The starting design is a 121-residue nanobody directed at a cyanophage baseplate Pam3 plug gp18 domain-containing protein.

Target sequence: MHLIPVDSAPYQEMTIAFKAHALRLTLRYNSLADYWALDVFDLKRERYTAQGQPLIVGTPILWRRPIDYCFILTDENGIGLDPVGGEDLGQRCLLYIADKAQITALV

Starting nanobody: QVQLVETGGGLVQPGGSLRLSCTASGFTFSDSLMNWVRQAPGKGLEWLSSIFQEGDFSTYADSVKGRFTISRDNAKNTLYLQMNSLQPDDTAVYFCARAAGITVGRDFEYWGQGTQVTVSS

Backbone model:
Amino acid sequence: MHLIPVDSAPYQEMTIAFKAHALRLTLRYNSLADYWALDVFDLKRERYTAQGQPLIVGTPILWRRPIDYCFILTDENGIGLDPVGGEDLGQRCLLYIADKAQITALV
Amino acid sequence: QVQLVETGGGLVQPGGSLRLSCTASGFTFSDSLMNWVRQAPGKGLEWLSSIFQEGDFSTYADSVKGRFTISRDNAKNTLYLQMNSLQPDDTAVYFCARAAGITVGRDFEYWGQGTQVTVSS
């Protein structure tokens, strides 16, 4: 797993290099509904893999998509609480990208 | 021990070209996201370009897009920057840098000592 250096800014955009993928990630905080959304744009294929994907702790994000990676969001307090406003994202909640094959190999 | 050594800087007239090289050792070069960064006199650091591990994808800052070309030769552990249409504003010390993680254009963990590029009449 590799850490994605997110912070608490309500709009964030970054490009990452993971395996053979070039991905533009966009994170948006919806302050009215109190949740974070993720867009994943594949720069090599020039199309979105996901748009508006809610960031949820525990379950691998984009697991059912036909790609070889997923995202994992942790709660560093251990309760499994999704991030809301304030300083949750990038502090209490950490975002990772992982190879699905490596996750499947775990017991 | 990680080493990055830049060469190829010098004095060039406006409109000229230079090719910079960066020789890497002490790490698996082909596994690293590599970057060119510059620092003009009295200015902060400016990211210029990144090249992905396989050399099959590259990104550029708007200030150099179309004039500069990043490339790599993984068999020679060498990173290159071809700089064309150089202008006085390109005068700077140029550094190659290894990314600390997977994020383009930020969080550089190792640097070379740099090579001076001066564009002047």

Residues are numbered sequentially along each chain, without an antibody numbering scheme. All structures and binding effects are computed, and none is measured.

CDR3 lies along a target strand, where binder I102 and V104 form backbone hydrogen bonds with target A17 and T15, respectively. Binder L33, in CDR1, also touches A17. In CDR2, F52 rests against target A17 and A22, F57 covers target A22, L43 and K44, and D56 forms a salt bridge with K44. Each step modifies the best design so far, called the parent sequence, and is judged against it.

## Step 1: F57->W

The replacement F57->W is predicted to be strongly affinity-reducing. Phenylalanine lies against target A22, L43 and K44, whereas the tryptophan variant cannot be placed reliably. The larger ring may not fit these surroundings, but there are no contacts to confirm this.

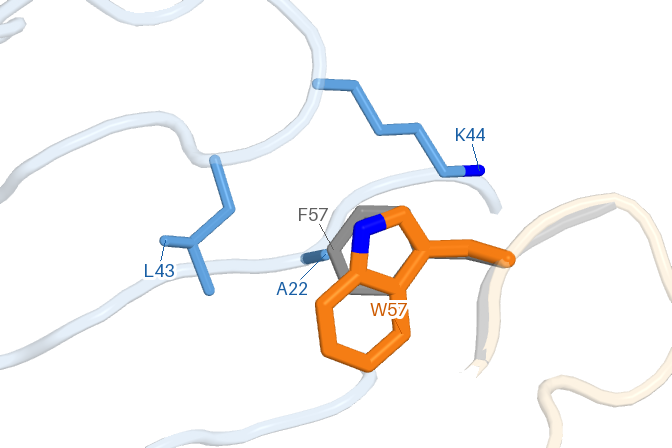
F57->W overlaid on the parent's pose near target A22, L43 and K44, with the old side chain gray, the new one orange and target residues blue. Each close-up shows one of several predicted models, with close polar atoms joined by dashes; only those that persist from model to model count as bonds in the text.

## Step 2: T103->V

T103->V makes the nanobody a much stronger predicted binder and enters the parent sequence. Threonine only grazes the target, while valine settles against target P5 and M14. Binder V104 also gains target I16, although binder L33 loses A17. Exchanging a hydroxyl for a methyl group probably suits this nonpolar patch without adding bulk.

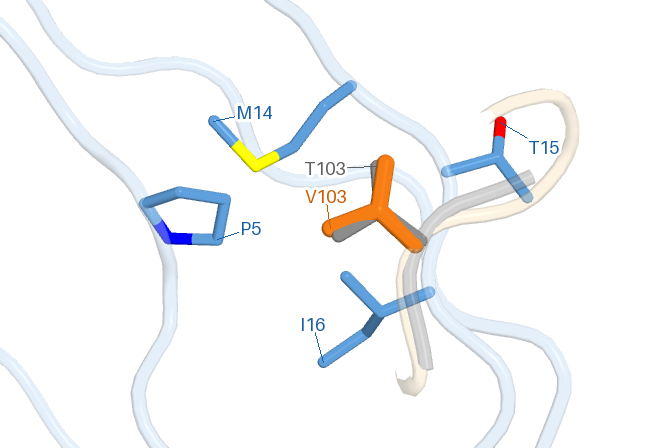
T103->V beside target P5, M14, T15 and I16.

## Step 3: R106->D

The R106->D variant loses predicted affinity. The CDR3 arginine brushes target P5 and M14, but aspartate makes no lasting contact, and binder V103 loses M14. The long arginine may help support the neighbouring packing.

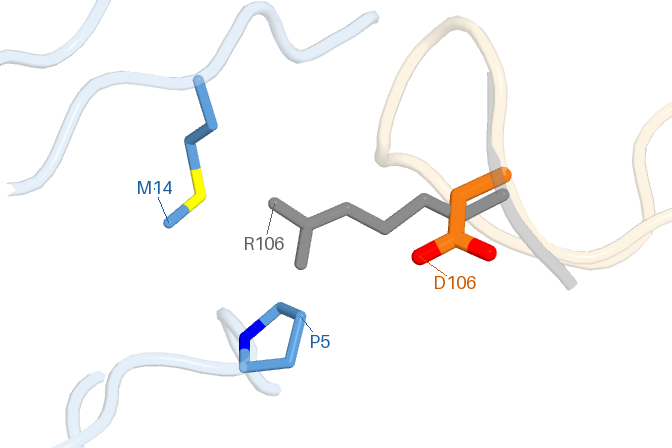
R106->D near target P5 and M14.

## Step 4: F57->H

The F57->H variant is modelled to engage the target less strongly than the parent sequence. Histidine keeps target L43 and K44 but loses A22, although binder L33 regains target A17. A smaller, more polar ring seems to cover this surface less well.

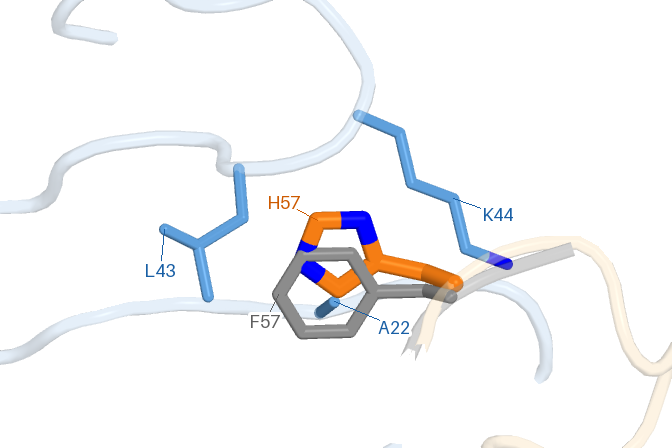
F57->H with target A22, L43 and K44.

## Step 5: I102->N

With I102->N, the nanobody is expected to associate far less readily. Asparagine keeps the backbone bond to target A17 and touches that residue, but gives up target H2 and I16. Nearby contacts rearrange, including a new hydrogen bond from binder R106 to the backbone of target P5, which apparently cannot make up for the lost hydrophobic packing.

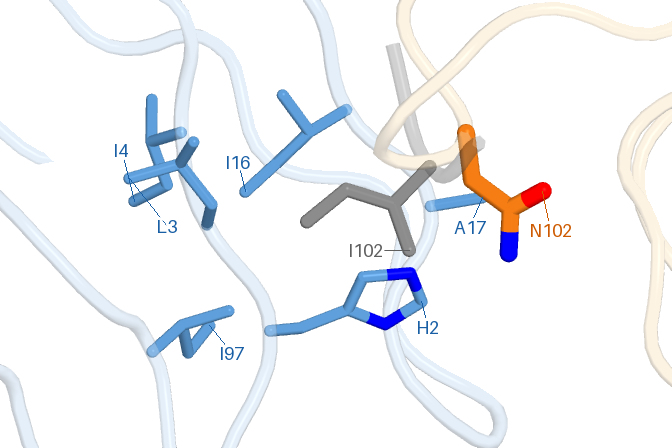
I102->N among target H2, I16 and A17.

## Step 6: I102->L and V103->L

Combining I102->L with V103->L gives a predicted affinity loss. Binder L102 retains target H2, I16 and the bond to A17, and binder L103 retains target P5 and M14. The contacts do not explain the loss, nor can it be assigned to either replacement.

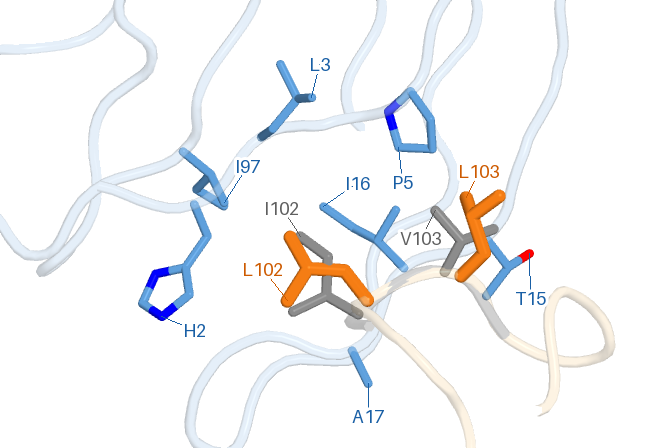
I102->L and V103->L with target H2, P5, I16 and A17.

## Step 7: I102->M

I102->M is computed to be roughly affinity-neutral. Methionine preserves the isoleucine contacts and also reaches target I4 and I97. The cost of ordering a flexible side chain may offset that extra reach, and the parent sequence keeps isoleucine.

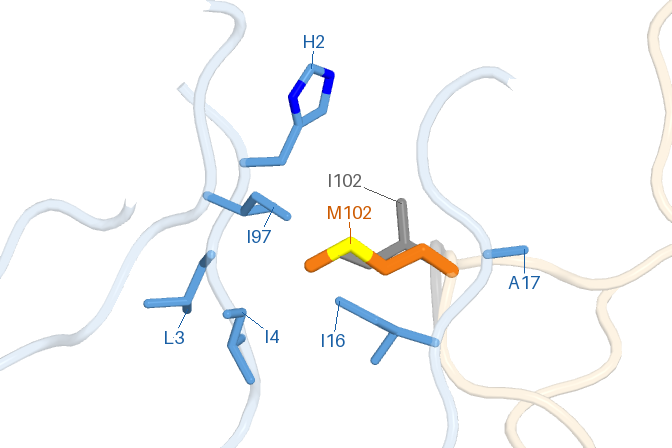
I102->M among target H2, I4, I16 and I97.

## Step 8: V103->I

V103->I leaves the nanobody a weaker predicted binder. Both side chains meet target P5 and M14, so the contacts offer no explanation. The site may simply accommodate valine better than a residue one carbon larger.

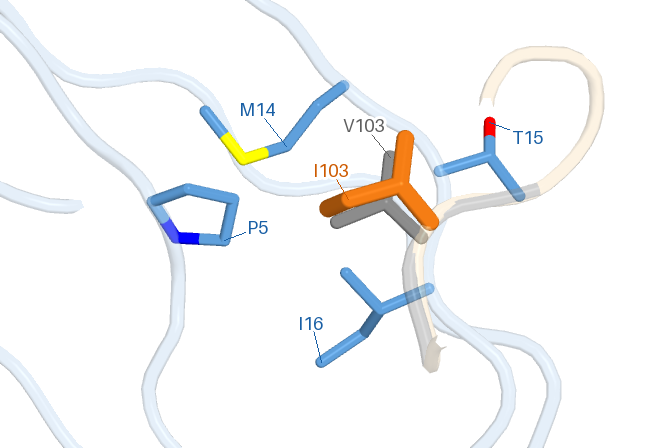
V103->I beside target P5, M14, T15 and I16.

## Step 9: I102->W

The I102->W variant loses a great deal of predicted affinity. Tryptophan retains target H2, I16 and the bond to A17 and adds target L3, but binder V104 loses its contact with I16. The bulky ring plausibly disturbs how CDR3 lies along the strand.

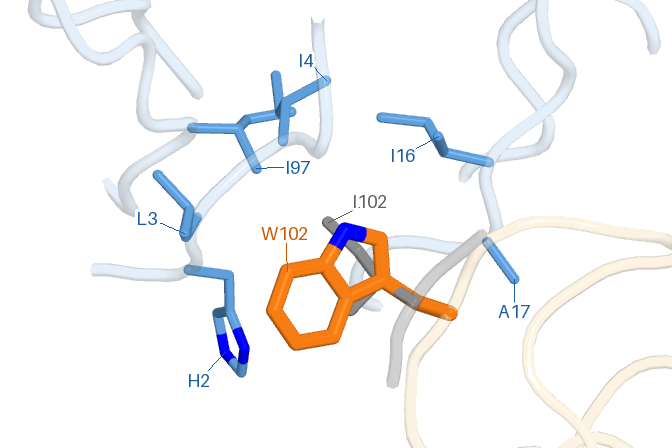
I102->W among target H2, L3, I16 and A17.

## Step 10: F57->D

The F57->D variant is modelled to engage the target far less strongly than the parent sequence. Aspartate loses target A22 and L43 and touches only K44, without forming a salt bridge. Nonpolar coverage appears to matter more here than a complementary charge.

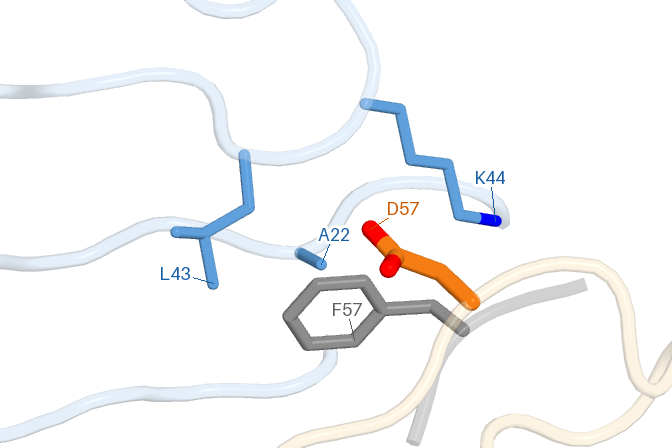
F57->D with target A22, L43 and K44.

## Step 11: F57->Y and V103->S

A nanobody carrying F57->Y and V103->S is expected to associate much less readily. Tyrosine keeps the phenylalanine contacts, while serine loses target M14 and only skims P5. Target I16 gains contact with binder F52 but loses binder V104. The small, polar serine is the likelier cause, though neither replacement is tested alone.

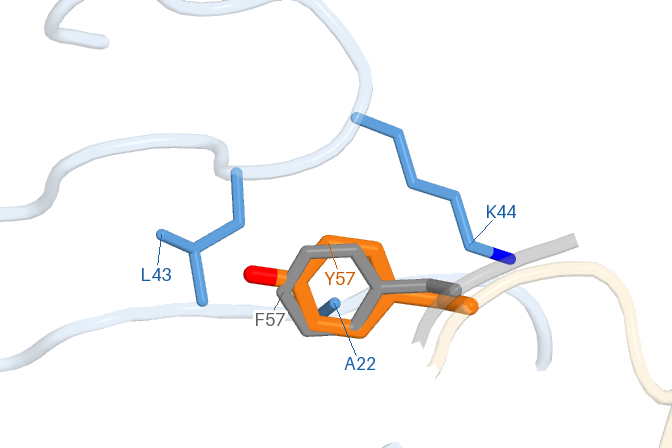
F57->Y with target A22, L43 and K44.

## Step 12: F52->Y and D56->M

F52->Y together with D56->M gives a large predicted affinity loss. Tyrosine holds target A17 and A22 but loses H21 and K44, which phenylalanine touches in the current parent. Methionine gives up the salt bridge to target K44 and finds no stable partner. Losing that charge pair may matter, but the two effects cannot be separated.

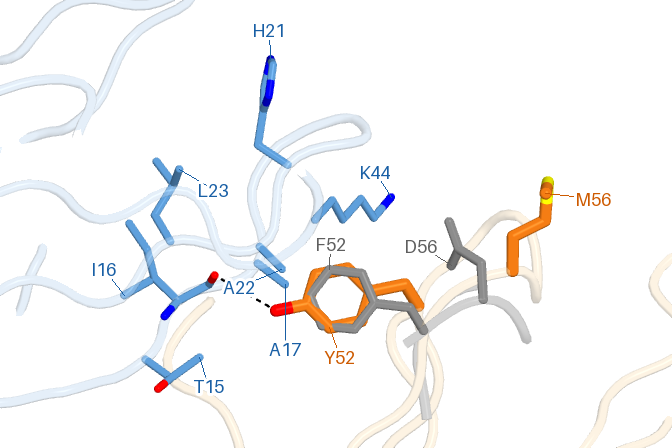
F52->Y and D56->M near target A17, H21, A22 and K44.

## Step 13: F52->I and F57->W

The pair F52->I and F57->W is predicted to be affinity-enhancing, and both enter the parent sequence. Isoleucine keeps only target A17, while tryptophan covers target A22, L43 and K44 and adds T15. Binder L33 regains A17, and binder E54 now touches target A20 and forms a salt bridge with K44.

Tryptophan alone fares badly in step 1, so the smaller residue at 52 may make room for it. This remains an inference, since the two backgrounds also differ at binder position 103.

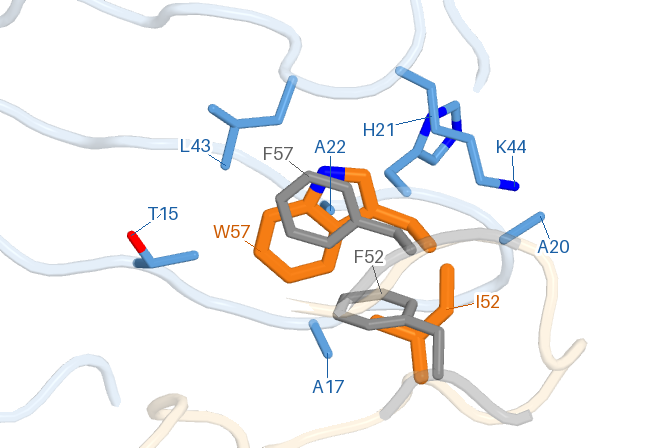
F52->I and F57->W with target T15, A17, A22, L43 and K44.

## Step 14: Q53->M and E109->D

Q53->M with E109->D makes the nanobody a stronger predicted binder, and both are carried forward. Glutamine only grazes target A17 and K19, whereas methionine lies against both and against target F18. Binder position 109 has no persistent target contact before or after. The added CDR2 packing is a plausible explanation, although no variant isolates it.

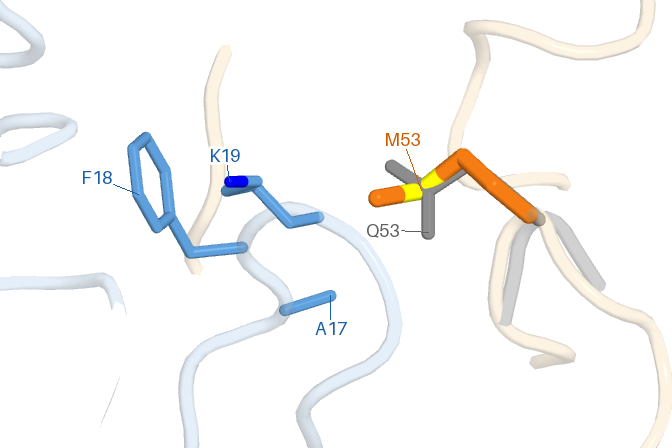
Q53->M beside target A17, F18 and K19.

## Step 15: I52->E

The I52->E variant loses predicted affinity. Glutamate leaves target A17 for a salt bridge with target K44, and binder M53 loses target F18. Since that lysine already has acidic partners, another may be worth less than the nonpolar contacts surrendered.

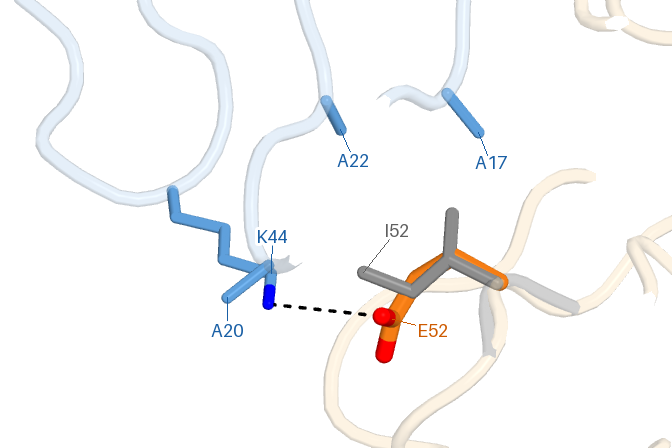
I52->E near target A17, A20, A22 and K44.

## Step 16: W57->F and V104->P

The variant with W57->F and V104->P is modelled to engage the target far less strongly, and it has no reliable bound structure. In the parent, both residues touch target T15, and V104 also bonds to its backbone. Proline lacks an amide hydrogen and restricts the backbone, so it may break this pairing, although the smaller ring at 57 could also contribute.

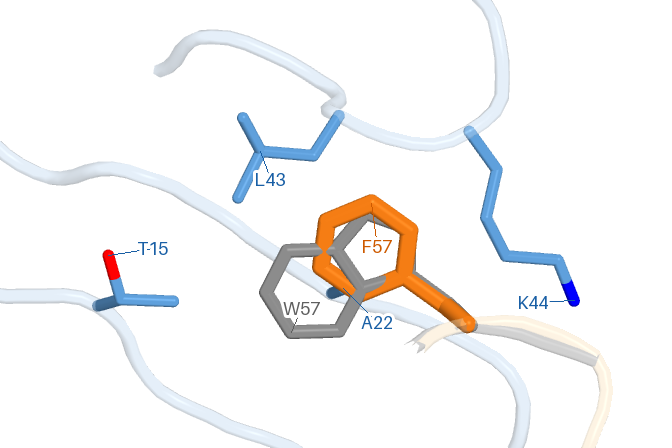
W57->F overlaid on the parent's pose near target T15, A22, L43 and K44.

## What the target asks of a binder

The best design is that of step 14, which carries F52->I, Q53->M, F57->W, T103->V and E109->D. Its predicted binding is far better than that of the start, and its interface is modelled with confidence.

Final nanobody: QVQLVETGGGLVQPGGSLRLSCTASGFTFSDSLMNWVRQAPGKGLEWLSSIIMEGDWSTYADSVKGRFTISRDNAKNTLYLQMNSLQPDDTAVYFCARAAGIVVGRDFDYWGQGTQVTVSS

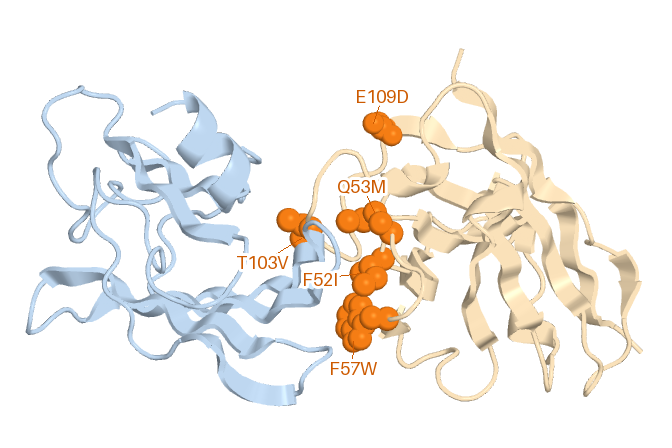
The final complex, with the target pale blue, the binder pale orange and side chains that differ from the start as orange spheres.

In CDR3, the predictions favor backbone pairing from binder positions 102 and 104 to target A17 and T15, supported by nonpolar side chains of moderate size. Position 102 accepts isoleucine or methionine against target H2 and I16, but neither asparagine nor tryptophan. Position 103 prefers valine to threonine or isoleucine against target P5 and M14. Aspartate at binder 106 is disfavored, as is, less certainly, proline at 104.

In CDR2, the predictions favor a large aromatic ring at 57 over target A22, L43 and K44, with tryptophan succeeding in the company of isoleucine at 52. The best design also places binder M53 along target A17 to K19 and keeps the salt bridge from binder D56 to target K44. Trading nonpolar contact at binder 52 or 57 for further negative charge lowers predicted affinity, even with that lysine close by.